Mutating an antibody Fv against a Luteimonas DUF2188 protein

A tryptophan flanked by glycines was the most distinctive residue of the site studied here, its bulky indole projecting from a loop beside a hydrophobic strand and helix. The target was a DUF2188 domain-containing protein from Luteimonas, possibly a single domain of it, and the binder was an antibody Fv. Every structure was modelled, and every verdict on binding came from a prediction about the interface, never from measurement.

Target: MERNLVVIEPAPTGWRVADDLAGSDTFATKAKAILAAYALASERQQRTGRAVAIKMPDGWGGTMVVGAEA

Starting design: VH: QVQLVQSGAEVKKPGSSVKVSCKASGGTFTILSTSWVRQAPGQGLEWMGRIVPVNGETNYAQKFQGRVTITADESTSTAYMELSSLRSEDTAVYYCASFAIERGTTVIIGIIWGQGTMVTVSS VL: DIQMTQSPSSLSASVGDRVTITCRASQGIYDDLAWYQQKPGKAPKLLIYDATTLQTGVPSRFSGSGSGTDFTFTISSLQPEDIATYYCQQYHSLPATFGGGTKVEIK

Modelled complex:
Amino acid sequence: MERNLVVIEPAPTGWRVADDLAGSDTFATKAKAILAAYALASERQQRTGRAVAIKMPDGWGGTMVVGAEA
Amino acid sequence: QVQLVQSGAEVKKPGSSVKVSCKASGGTFTILSTSWVRQAPGQGLEWMGRIVPVNGETNYAQKFQGRVTITADESTSTAYMELSSLRSEDTAVYYCASFAIERGTTVIIGIIWGQGTMVTVSS
Amino acid sequence: DIQMTQSPSSLSASVGDRVTITCRASQGIYDDLAWYQQKPGKAPKLLIYDATTLQTGVPSRFSGSGSGTDFTFTISSLQPEDIATYYCQQYHSLPATFGGGTKVEIK
């Protein structure tokens, strides 16, 4: 299991930002979750030197996987 | 501030194709996904499809599958929509609309629309 | 596909009036709903997203409420510059779909 992946997904009271190694945090809005996901991915990429992908809503009703750049 | 600027109006004959461009400019931004939405005269809004520029992934409304091709050139921040086998009922204003983040000291997330491109299909 | 039923199709109101527009989704969409304003000859402008969240720079007289299938857009005190057609749009599942629009006029 070598995927560096952060996932933004719906939660009962907002939007969860989760990764496959650490726990998760929940945010009241999608915008805050996206900001948090980019911050988490950027910090991890800086620390590890490896690209981190983000799975998130595409804004139109689908999902997309994007990469975070430092 | 971020703007989406579209190519100019087109007059086309039935059976031909049209390609409309949509360039993002102004400020520092990342375009996460871009949709194309059209509006026939006096009618409502109709979603045609979208692209994720970073990897080229597309999804098209079934009505346009086989006739629409959406592409993006991330290096120029430009998306394109090509509609083939044009008919008179394709006469509409075509809009690009992008889900975007503007980078800087404040991150803004929203949907930004181009000014629209009128495409008229007549013999 | 998720159908968005918007009502009324048009309305006329006086400056200062409270205006209410409704939108119903054919299935549950949580809060994945936007409200747009379109003035004649212009592109749509996003006013509200996630059903209730005001876009930056949008006047506070605009508001949205609802979740699931039933949504309401409100202008608390109609202004002359609010003459436009208003659309709801779901982004819960592809394809994205719009309501039929509500034309708002000043009488």
């Amino acid at each position: 299991m070598e995927r560096n992946l952060v996932v933004i997904e719906p939660a009962p009271t907002g939007w969860r930002v989760a990764d496959d190694l650490a726990g998760s945090d929940t945010f009241a809005t999608k915008a805050k979750a996206i900001l948090a996901a980019y911050a988490l991915a950027s910090e991890r990429q800086q620390r590890t030197g490896r690209a981190v992908a983000i799975k998130m809503p595409d804004g139109w009703g689908g999902t997309m996987v994007v990469g975070a750049e430092a | 501030q971020v703007q989406l600027v579209q190519s100019g109006a087109e007059v086309k004959k039935p059976g031909s194709s049209v390609k409309v461009s949509c360039k993002a400019s102004g400020g520092t931004f990342t375009i996460l996904s871009t949709s194309w939405v059209r509006q026939a005269p006096g009618q409502g809004l109709e979603w045609m499809g979208r692209i994720v520029p970073v990897n080229g992934e597309t999804n098209y409304a079934q009505k346009f599958q086989g006739r629409v091709t959406i592409t993006a050139d991330e290096s120029t921040s430009t998306a394109y929509m090509e509609l083939s086998s044009l008919r008179s009922e394709d006469t509409a204003v075509y809009y690009c609309a992008s889900f975007a983040i503007e980078r800087g000291t404040t991150v803004i997330i929203g949907i930004i629309w181009g000014q629209g491109t009128m495409v008229t299909v007549s013999s | 596909d998720i159908q968005m039923t918007q009502s009324p199709s048009s309305l006329s109101a006086s400056v200062g009036d409270r205006v209410t527009i409704t939108c119903r989704a054919s299935q549950g969409i949580y809060d994945d709903l936007a409200w747009y304003q379109q003035k004649p000859g212009k592109a749509p402008k996003l006013l509200i997203y996630d059903a209730t969240t005001l876009q930056t720079g949008v006047p506070s007289r605009f508001s949205g409420s609802g979740s699931g299938t039933d949504f309401t857009f409100t202008i608390s005190s109609l202004q002359p510059e609010d003459i436009a057609t208003y659309y709801c749009q779901q982004y819960h599942s592809l394809p994205a779909t719009f309501g039929g629009g509500t034309k708002v006029e000043i009488k």

Numbering runs sequentially along each chain rather than by an antibody scheme. Binder residues are marked heavy or light, and unmarked residues belong to the target.

In the starting model, the tryptophan, W60, was surrounded by heavy S35, R50, A97 and I111 and light Y91, L94 and A96. Heavy S33 hydrogen-bonded to W60 and the D58 backbone. Salt bridges joined heavy R50 to D58 and light D32 to K30. Heavy L32, V52 and F99 covered M64 on the strand, while heavy I101, V107 and I109 lay along the helix. This design was the first running best.

Round 1 tried heavy S35→T + heavy I111→V + light Y91→F and came out far behind in the prediction. All three original residues had touched W60, and the variant could not be placed reliably. Even conservative mutations may jointly disturb the fit around an indole.

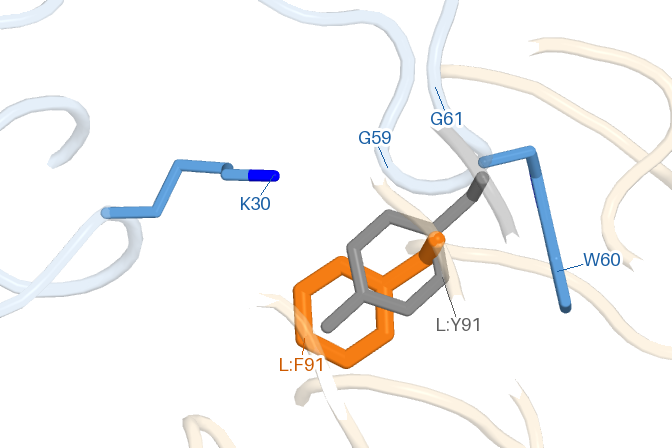
Light Y91→F near target W60 and G61, with the old side chain gray, the new one orange and target residues blue. These views use one predicted model apiece and draw its polar contacts as dashes; a bond that most other predictions lack is treated as absent in the text.

In round 2, heavy L32→E + heavy F99→M + light D50→N sent computed binding sharply down. No dependable complex emerged. Heavy L32 and F99 had both rested on M64, so introducing a charge and removing a ring plausibly spoiled that nonpolar contact. Light D50 had only grazed K30.

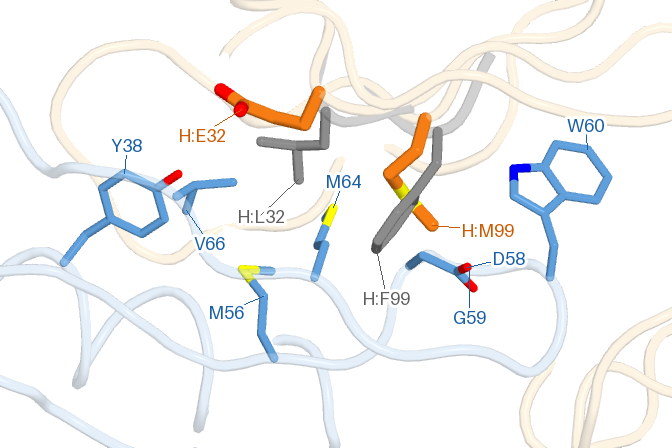
Heavy F99→M and L32→E near target D58, G59 and M64, overlaid on the earlier pose.

Round 3, heavy S35→A + heavy N55→D + light Y91→V + light S93→G, was predicted to be beneficial. Heavy A35 still packed against W60 without serine's hydrogen bond, and light V91 kept both its W60 contact and its backbone bond to G61. Heavy D55 gave up a bond to the V65 backbone, light G93 remained marginal, and light L94 let go of G61. These losses did not explain the gain, although smaller neighbours may have accommodated the indole better. All four mutations entered the running best.

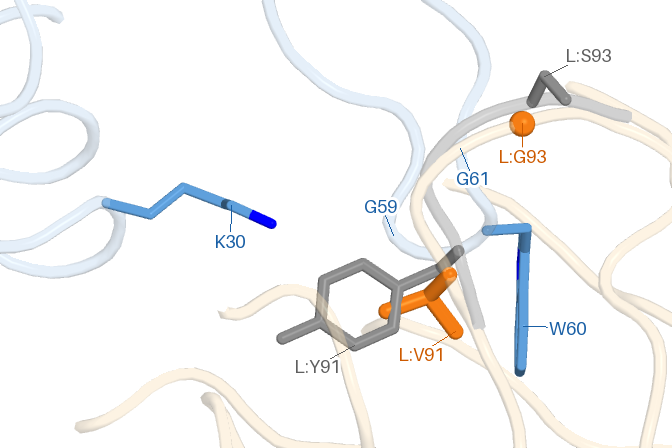
Light Y91→V and S93→G near target G59, W60 and G61.

With heavy T30→I + heavy L32→V + heavy S33→R + heavy R103→L, round 4 fell far behind in the prediction. The model found no convincing arrangement. Arginine may have been too large to replace the serine bonded to D58 and W60, but the residues touching M64 and the terminal A70 had also changed.

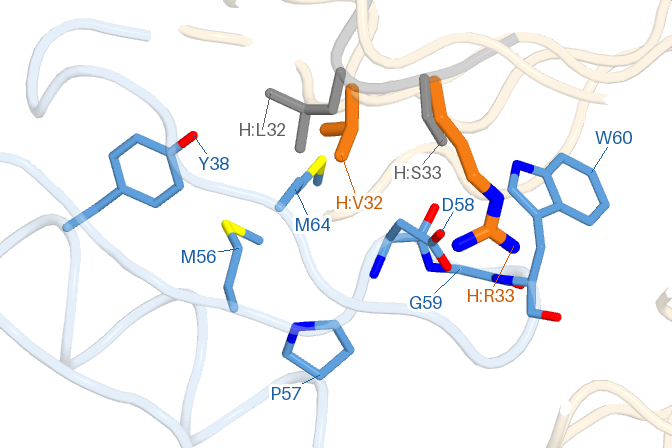
Heavy S33→R and L32→V near target D58, W60 and M64, overlaid on the earlier pose.

Round 5 combined heavy T30→N + heavy F99→I + heavy I109→P + light D50→F and was predicted to be strongly deleterious. Its docking was uncertain. Heavy F99 had spanned D58, G59 and M64, which a branched isoleucine might not manage, and proline could have bent CDR-H3 where heavy I109 met I34.

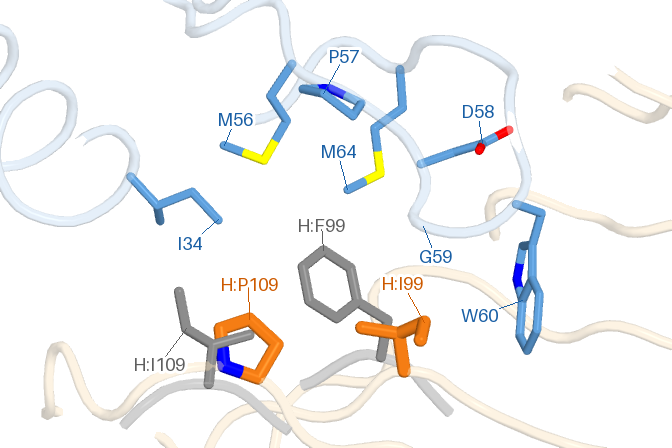
Heavy F99→I and I109→P near target I34, D58 and M64.

Under heavy L32→F + heavy A35→G + heavy V52→P + light Q89→I, in round 6, computed binding dropped steeply. Heavy F32 reached V66 as well as M64, but heavy G35 and P52 scarcely met W60 and M64, respectively. Heavy S33 rearranged its hydrogen bonds, heavy I101 left Y38, and light I89 stayed peripheral. The added reach apparently did not repay looser packing elsewhere.

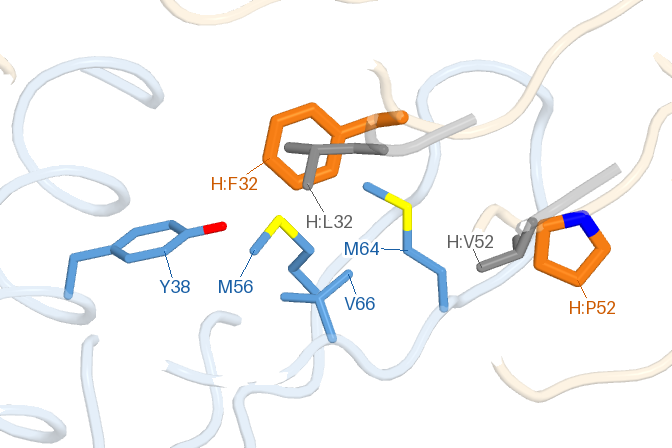
Heavy L32→F and V52→P near target M64 and V66.

Round 7 introduced heavy A35→V + heavy F99→E + heavy R103→A, which came out far behind in the prediction. No binding mode was trustworthy. Glutamate would have put a negative charge near D58, valine may have crowded W60, and alanine removed the side chain that had engaged A70.

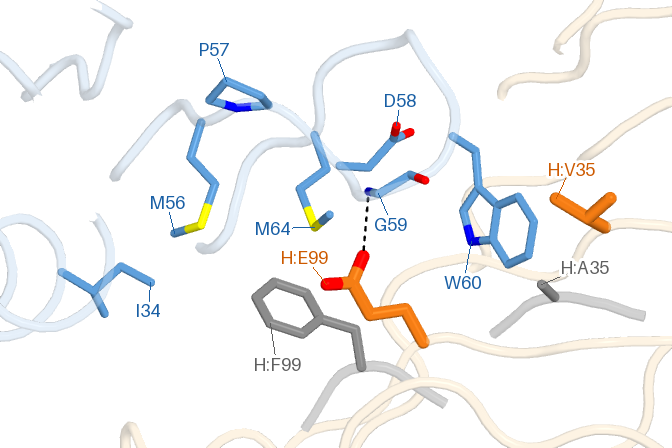
Heavy F99→E and A35→V near target D58, W60 and M64.

In round 8, heavy T30→F + heavy A35→M + heavy V107→I + light H92→Y was predicted to be highly deleterious. The complex could not be modelled with confidence. Each mutation added bulk, beside A70, W60, L35 and G61 respectively, and methionine in alanine's place against the indole was a plausible source of crowding.

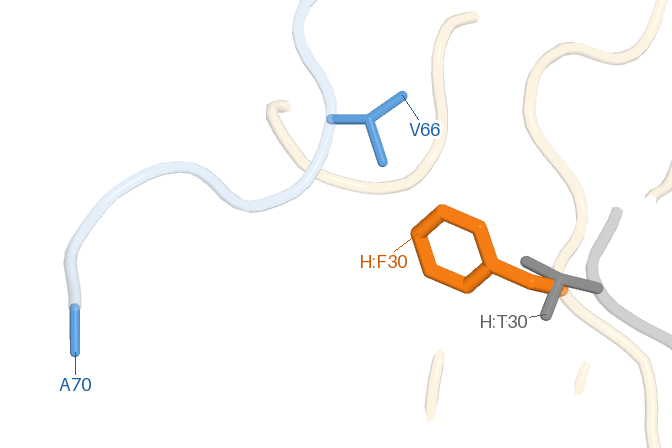
Heavy T30→F near target V66 and A70.

For round 9, heavy S33→G + heavy V52→R + heavy R103→Y + light Q89→G lowered computed binding greatly. The Fv had no well-defined position. Heavy S33 had lost its hydrogen-bonding hydroxyl, and a charged arginine seemed ill suited to heavy V52's seat on M64, though neither mutation was tested alone.

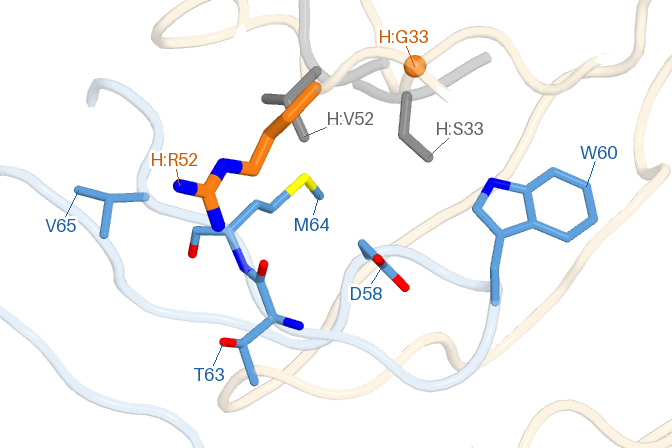
Heavy S33→G and V52→R near target D58, W60 and M64, overlaid on the earlier pose.

Round 10, heavy T30→I + heavy S33→G + heavy I109→S, came out behind in the prediction. Heavy G33 bonded to D58 and W60 through its backbone, so glycine there did not by itself prevent docking. Heavy I30 packed on Y38 in place of A70, but heavy S109 surrendered I34, which heavy I101 picked up. Heavy F99 slid from D58 and M64 toward K30, perhaps a poorer use of its ring.

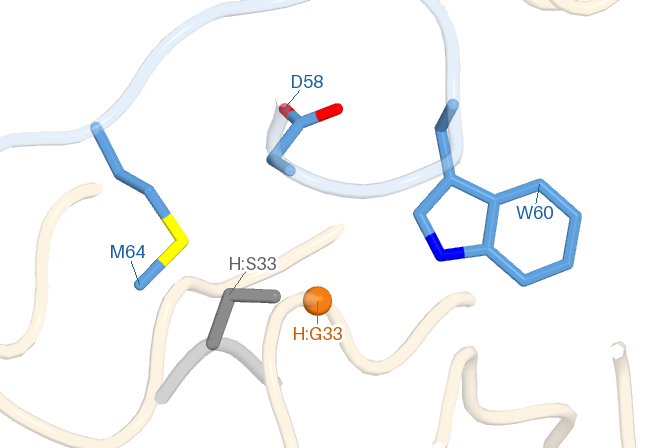
Heavy S33→G near target D58, W60 and M64.

Heavy S33→G + heavy T34→I + heavy F99→V + light G93→A, in round 11, drove computed binding far down. No reliable structure resulted. Since glycine at heavy 33 had permitted docking before, and heavy T34 and light G93 had only brushed the target, suspicion fell on the loss of heavy F99's ring.

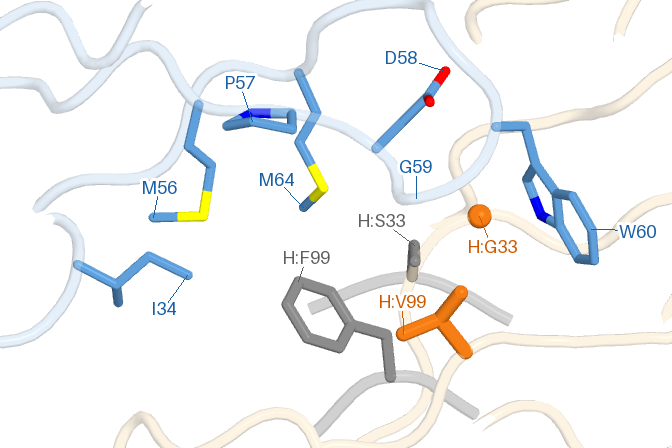
Heavy F99→V and S33→G near target D58, W60 and M64.

Round 12 tested heavy L32→I + heavy E57→T + heavy I101→H + light L94→Y and finished far behind in the prediction. Its orientation was unresolved. Three aliphatic contacts had been altered, at M64, Y38 and the W60 loop, and tyrosine may have been too bulky where light L94 met W60 and G62.

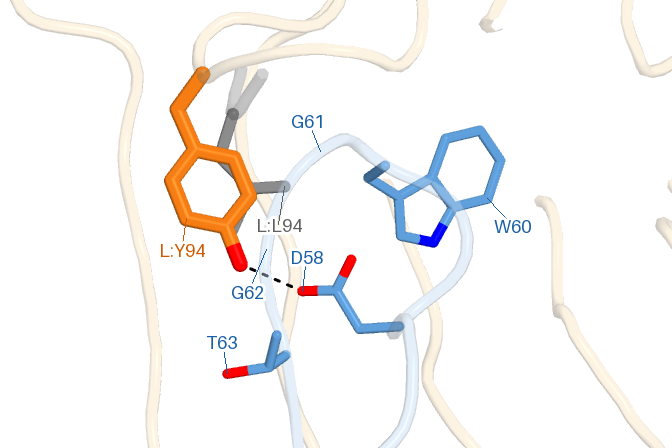
Light L94→Y near target W60, G61 and G62.

In round 13, heavy A35→V + heavy R50→K + light D32→A was predicted to be severely deleterious. No credible complex formed in the model. Alanine eliminated light D32's salt bridge to K30. Lysine kept its charge but lacked the flat guanidinium of heavy R50, which had engaged D58, W60 and the T63 backbone, and valine again may have crowded the indole.

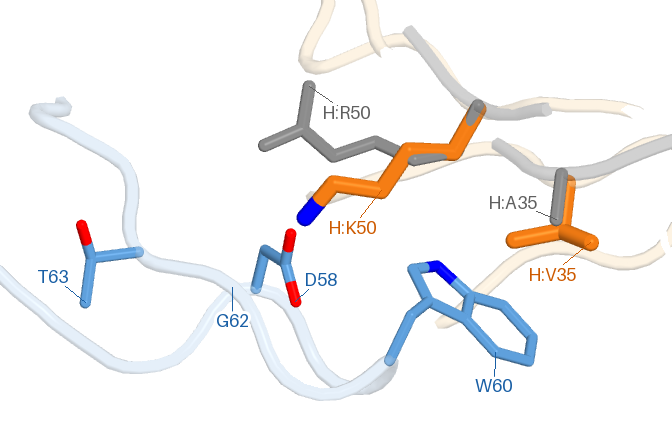
Heavy R50→K and A35→V near target D58, W60 and T63, overlaid on the earlier pose.

With heavy S33→P + heavy F99→S + light L94→Q in round 14, computed binding went down by a wide margin. Light Q94 formed hydrogen bonds to D58 and the W60 backbone, light D50 paired with K30, and heavy P33 packed on D58 and M64. However, heavy S99 made no lasting contact, heavy L32 left M64 and heavy I101 left Y38. New polar bonds seemingly could not replace the hydrophobic packing.

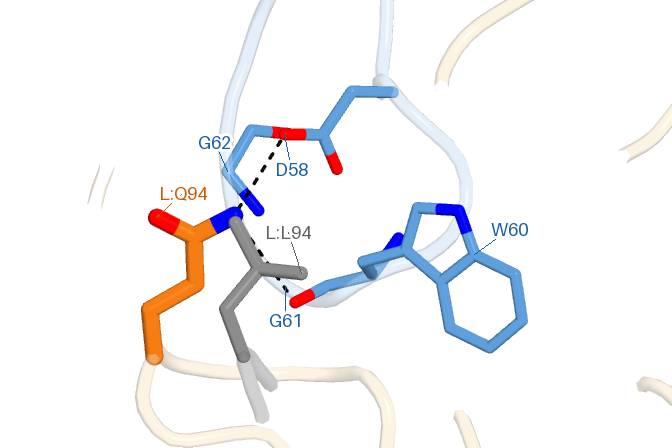
Light L94→Q near target D58, W60, G61 and G62.

Round 15, heavy R50→K + heavy E57→A + heavy S98→T + heavy R103→Y, ended far behind in the prediction. Heavy K50 retained the D58 salt bridge and W60 packing but lost the bond to the T63 backbone, suggesting that arginine supplied more than charge. Heavy A57 and Y103 held nothing steadily, heavy T98 remained marginal, and heavy F99 lost M64 while gaining I34.

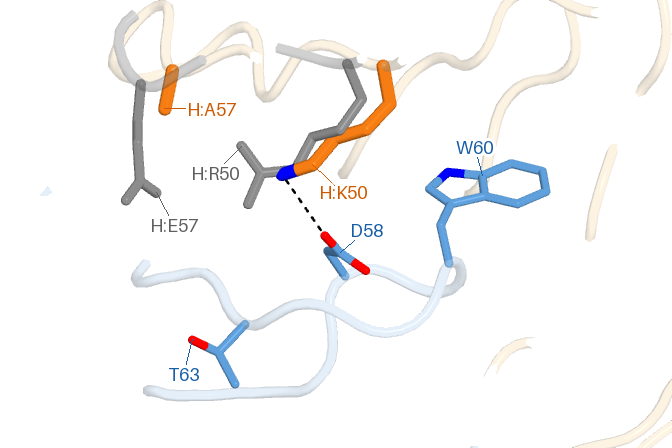
Heavy R50→K and E57→A near target D58, W60 and T63.

Round 16 made heavy L32→W + heavy V54→L + light V91→P and was predicted to be strongly deleterious. Heavy W32 extended to I34 and M56 while keeping M64, heavy L54 settled on V66, and light P91 preserved valine's contacts. The richer contacts did not account for the decline; strain from tryptophan or proline was one possibility.

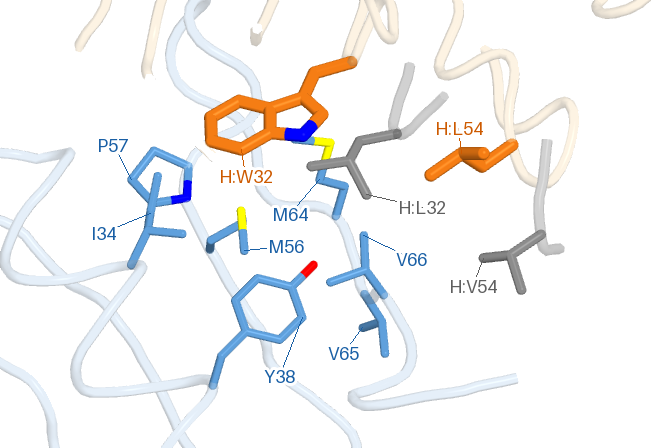
Heavy L32→W and V54→L near target I34, M56, M64 and V66.

In round 17, light Y30→R + light V91→H + light G93→S raised computed binding. Where tyrosine had made no steady contact, light R30 packed against P10 and hydrogen-bonded to the G14 backbone. Light H91 stayed on W60 without the backbone bond to G61, and light S93 remained peripheral. Light D50 gained a salt bridge to K30, and light L94 regained G61. The wider footprint plausibly helped, though no mutation could be credited singly. This variant became the running best.

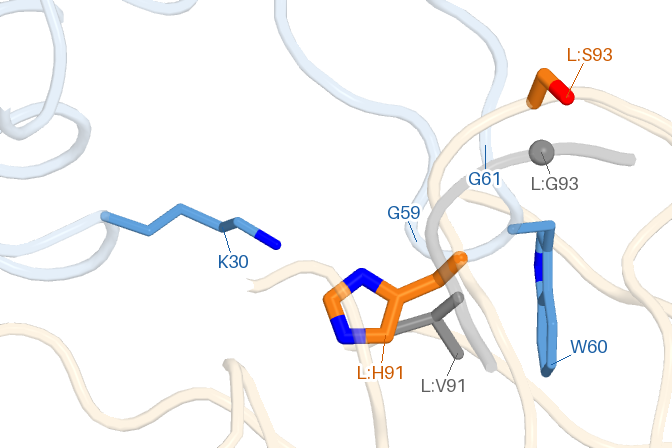
Light V91→H and G93→S near target K30, W60 and G61.

Round 18 applied heavy A35→N + heavy E57→T + heavy F99→H + light D50→S and came out far behind in the prediction. The pose shifted, and light S50 lost the K30 salt bridge. Heavy H99 kept D58 and M64 but not G59. Although heavy N35 still touched W60, heavy S33's hydrogen bonds and heavy R50's packing on the indole disappeared, suggesting that the more polar pocket seated the loop differently.

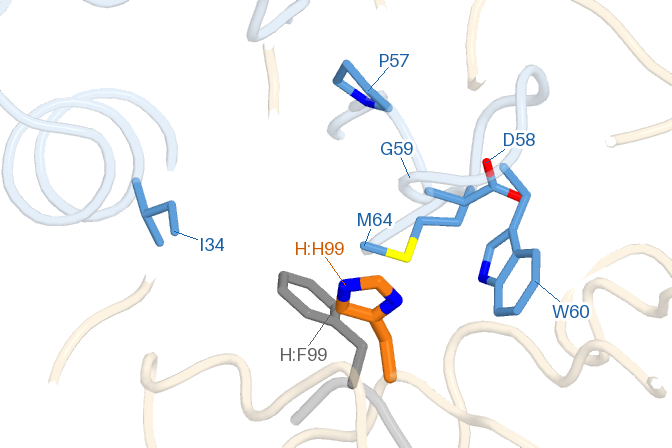
Heavy F99→H near target D58, G59 and M64.

The best design overall was that of round 17, with a confidently modelled interface and predicted binding far above the start. It carried heavy S35→A + heavy N55→D + light Y30→R + light Y91→H, light 93 having returned to serine.

Final design: VH: QVQLVQSGAEVKKPGSSVKVSCKASGGTFTILSTAWVRQAPGQGLEWMGRIVPVDGETNYAQKFQGRVTITADESTSTAYMELSSLRSEDTAVYYCASFAIERGTTVIIGIIWGQGTMVTVSS VL: DIQMTQSPSSLSASVGDRVTITCRASQGIRDDLAWYQQKPGKAPKLLIYDATTLQTGVPSRFSGSGSGTDFTFTISSLQPEDIATYYCQQHHSLPATFGGGTKVEIK

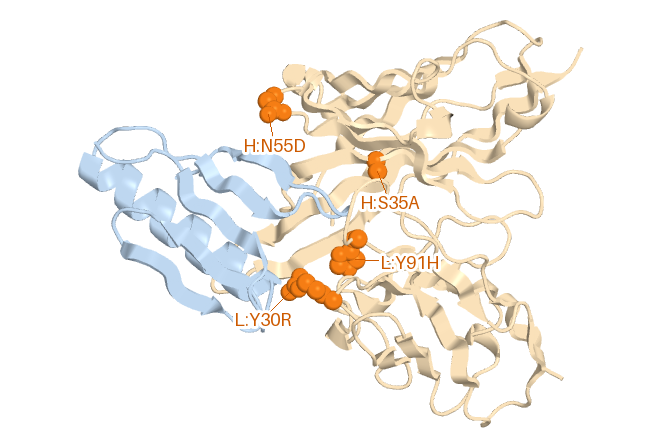
The whole final complex, with the target pale blue, the binder pale orange and side chains that differ from the start as orange spheres.

Because mutations always came in groups, the preferences of this target remained inferences. Above all, the predictions favored a close-fitting, largely nonpolar pocket for W60, lined by heavy A35, W47, A97 and I111 and light L94 and A96, with valine or histidine accepted at light 91. At its rim they favored a small hydrogen-bonding serine at heavy 33 and an arginine at heavy 50 to engage D58, W60 and the T63 backbone. They also favored phenylalanine at heavy 99 across D58, G59 and M64, medium aliphatic residues at heavy 32, 52 and 54 on the strand, and others at heavy 101, 107 and 109 on the helix. A light-chain aspartate facing K30 and arginine at light 30, reaching P10 and G14, completed the preferred interface.

The predictions disfavored every variant that replaced heavy F99, L32, S33 or R50, or that put anything but alanine in place of serine at heavy 35. They argued against charges on the M64 patch, extra bulk at heavy 35, and trading hydrophobic packing for added hydrogen bonds.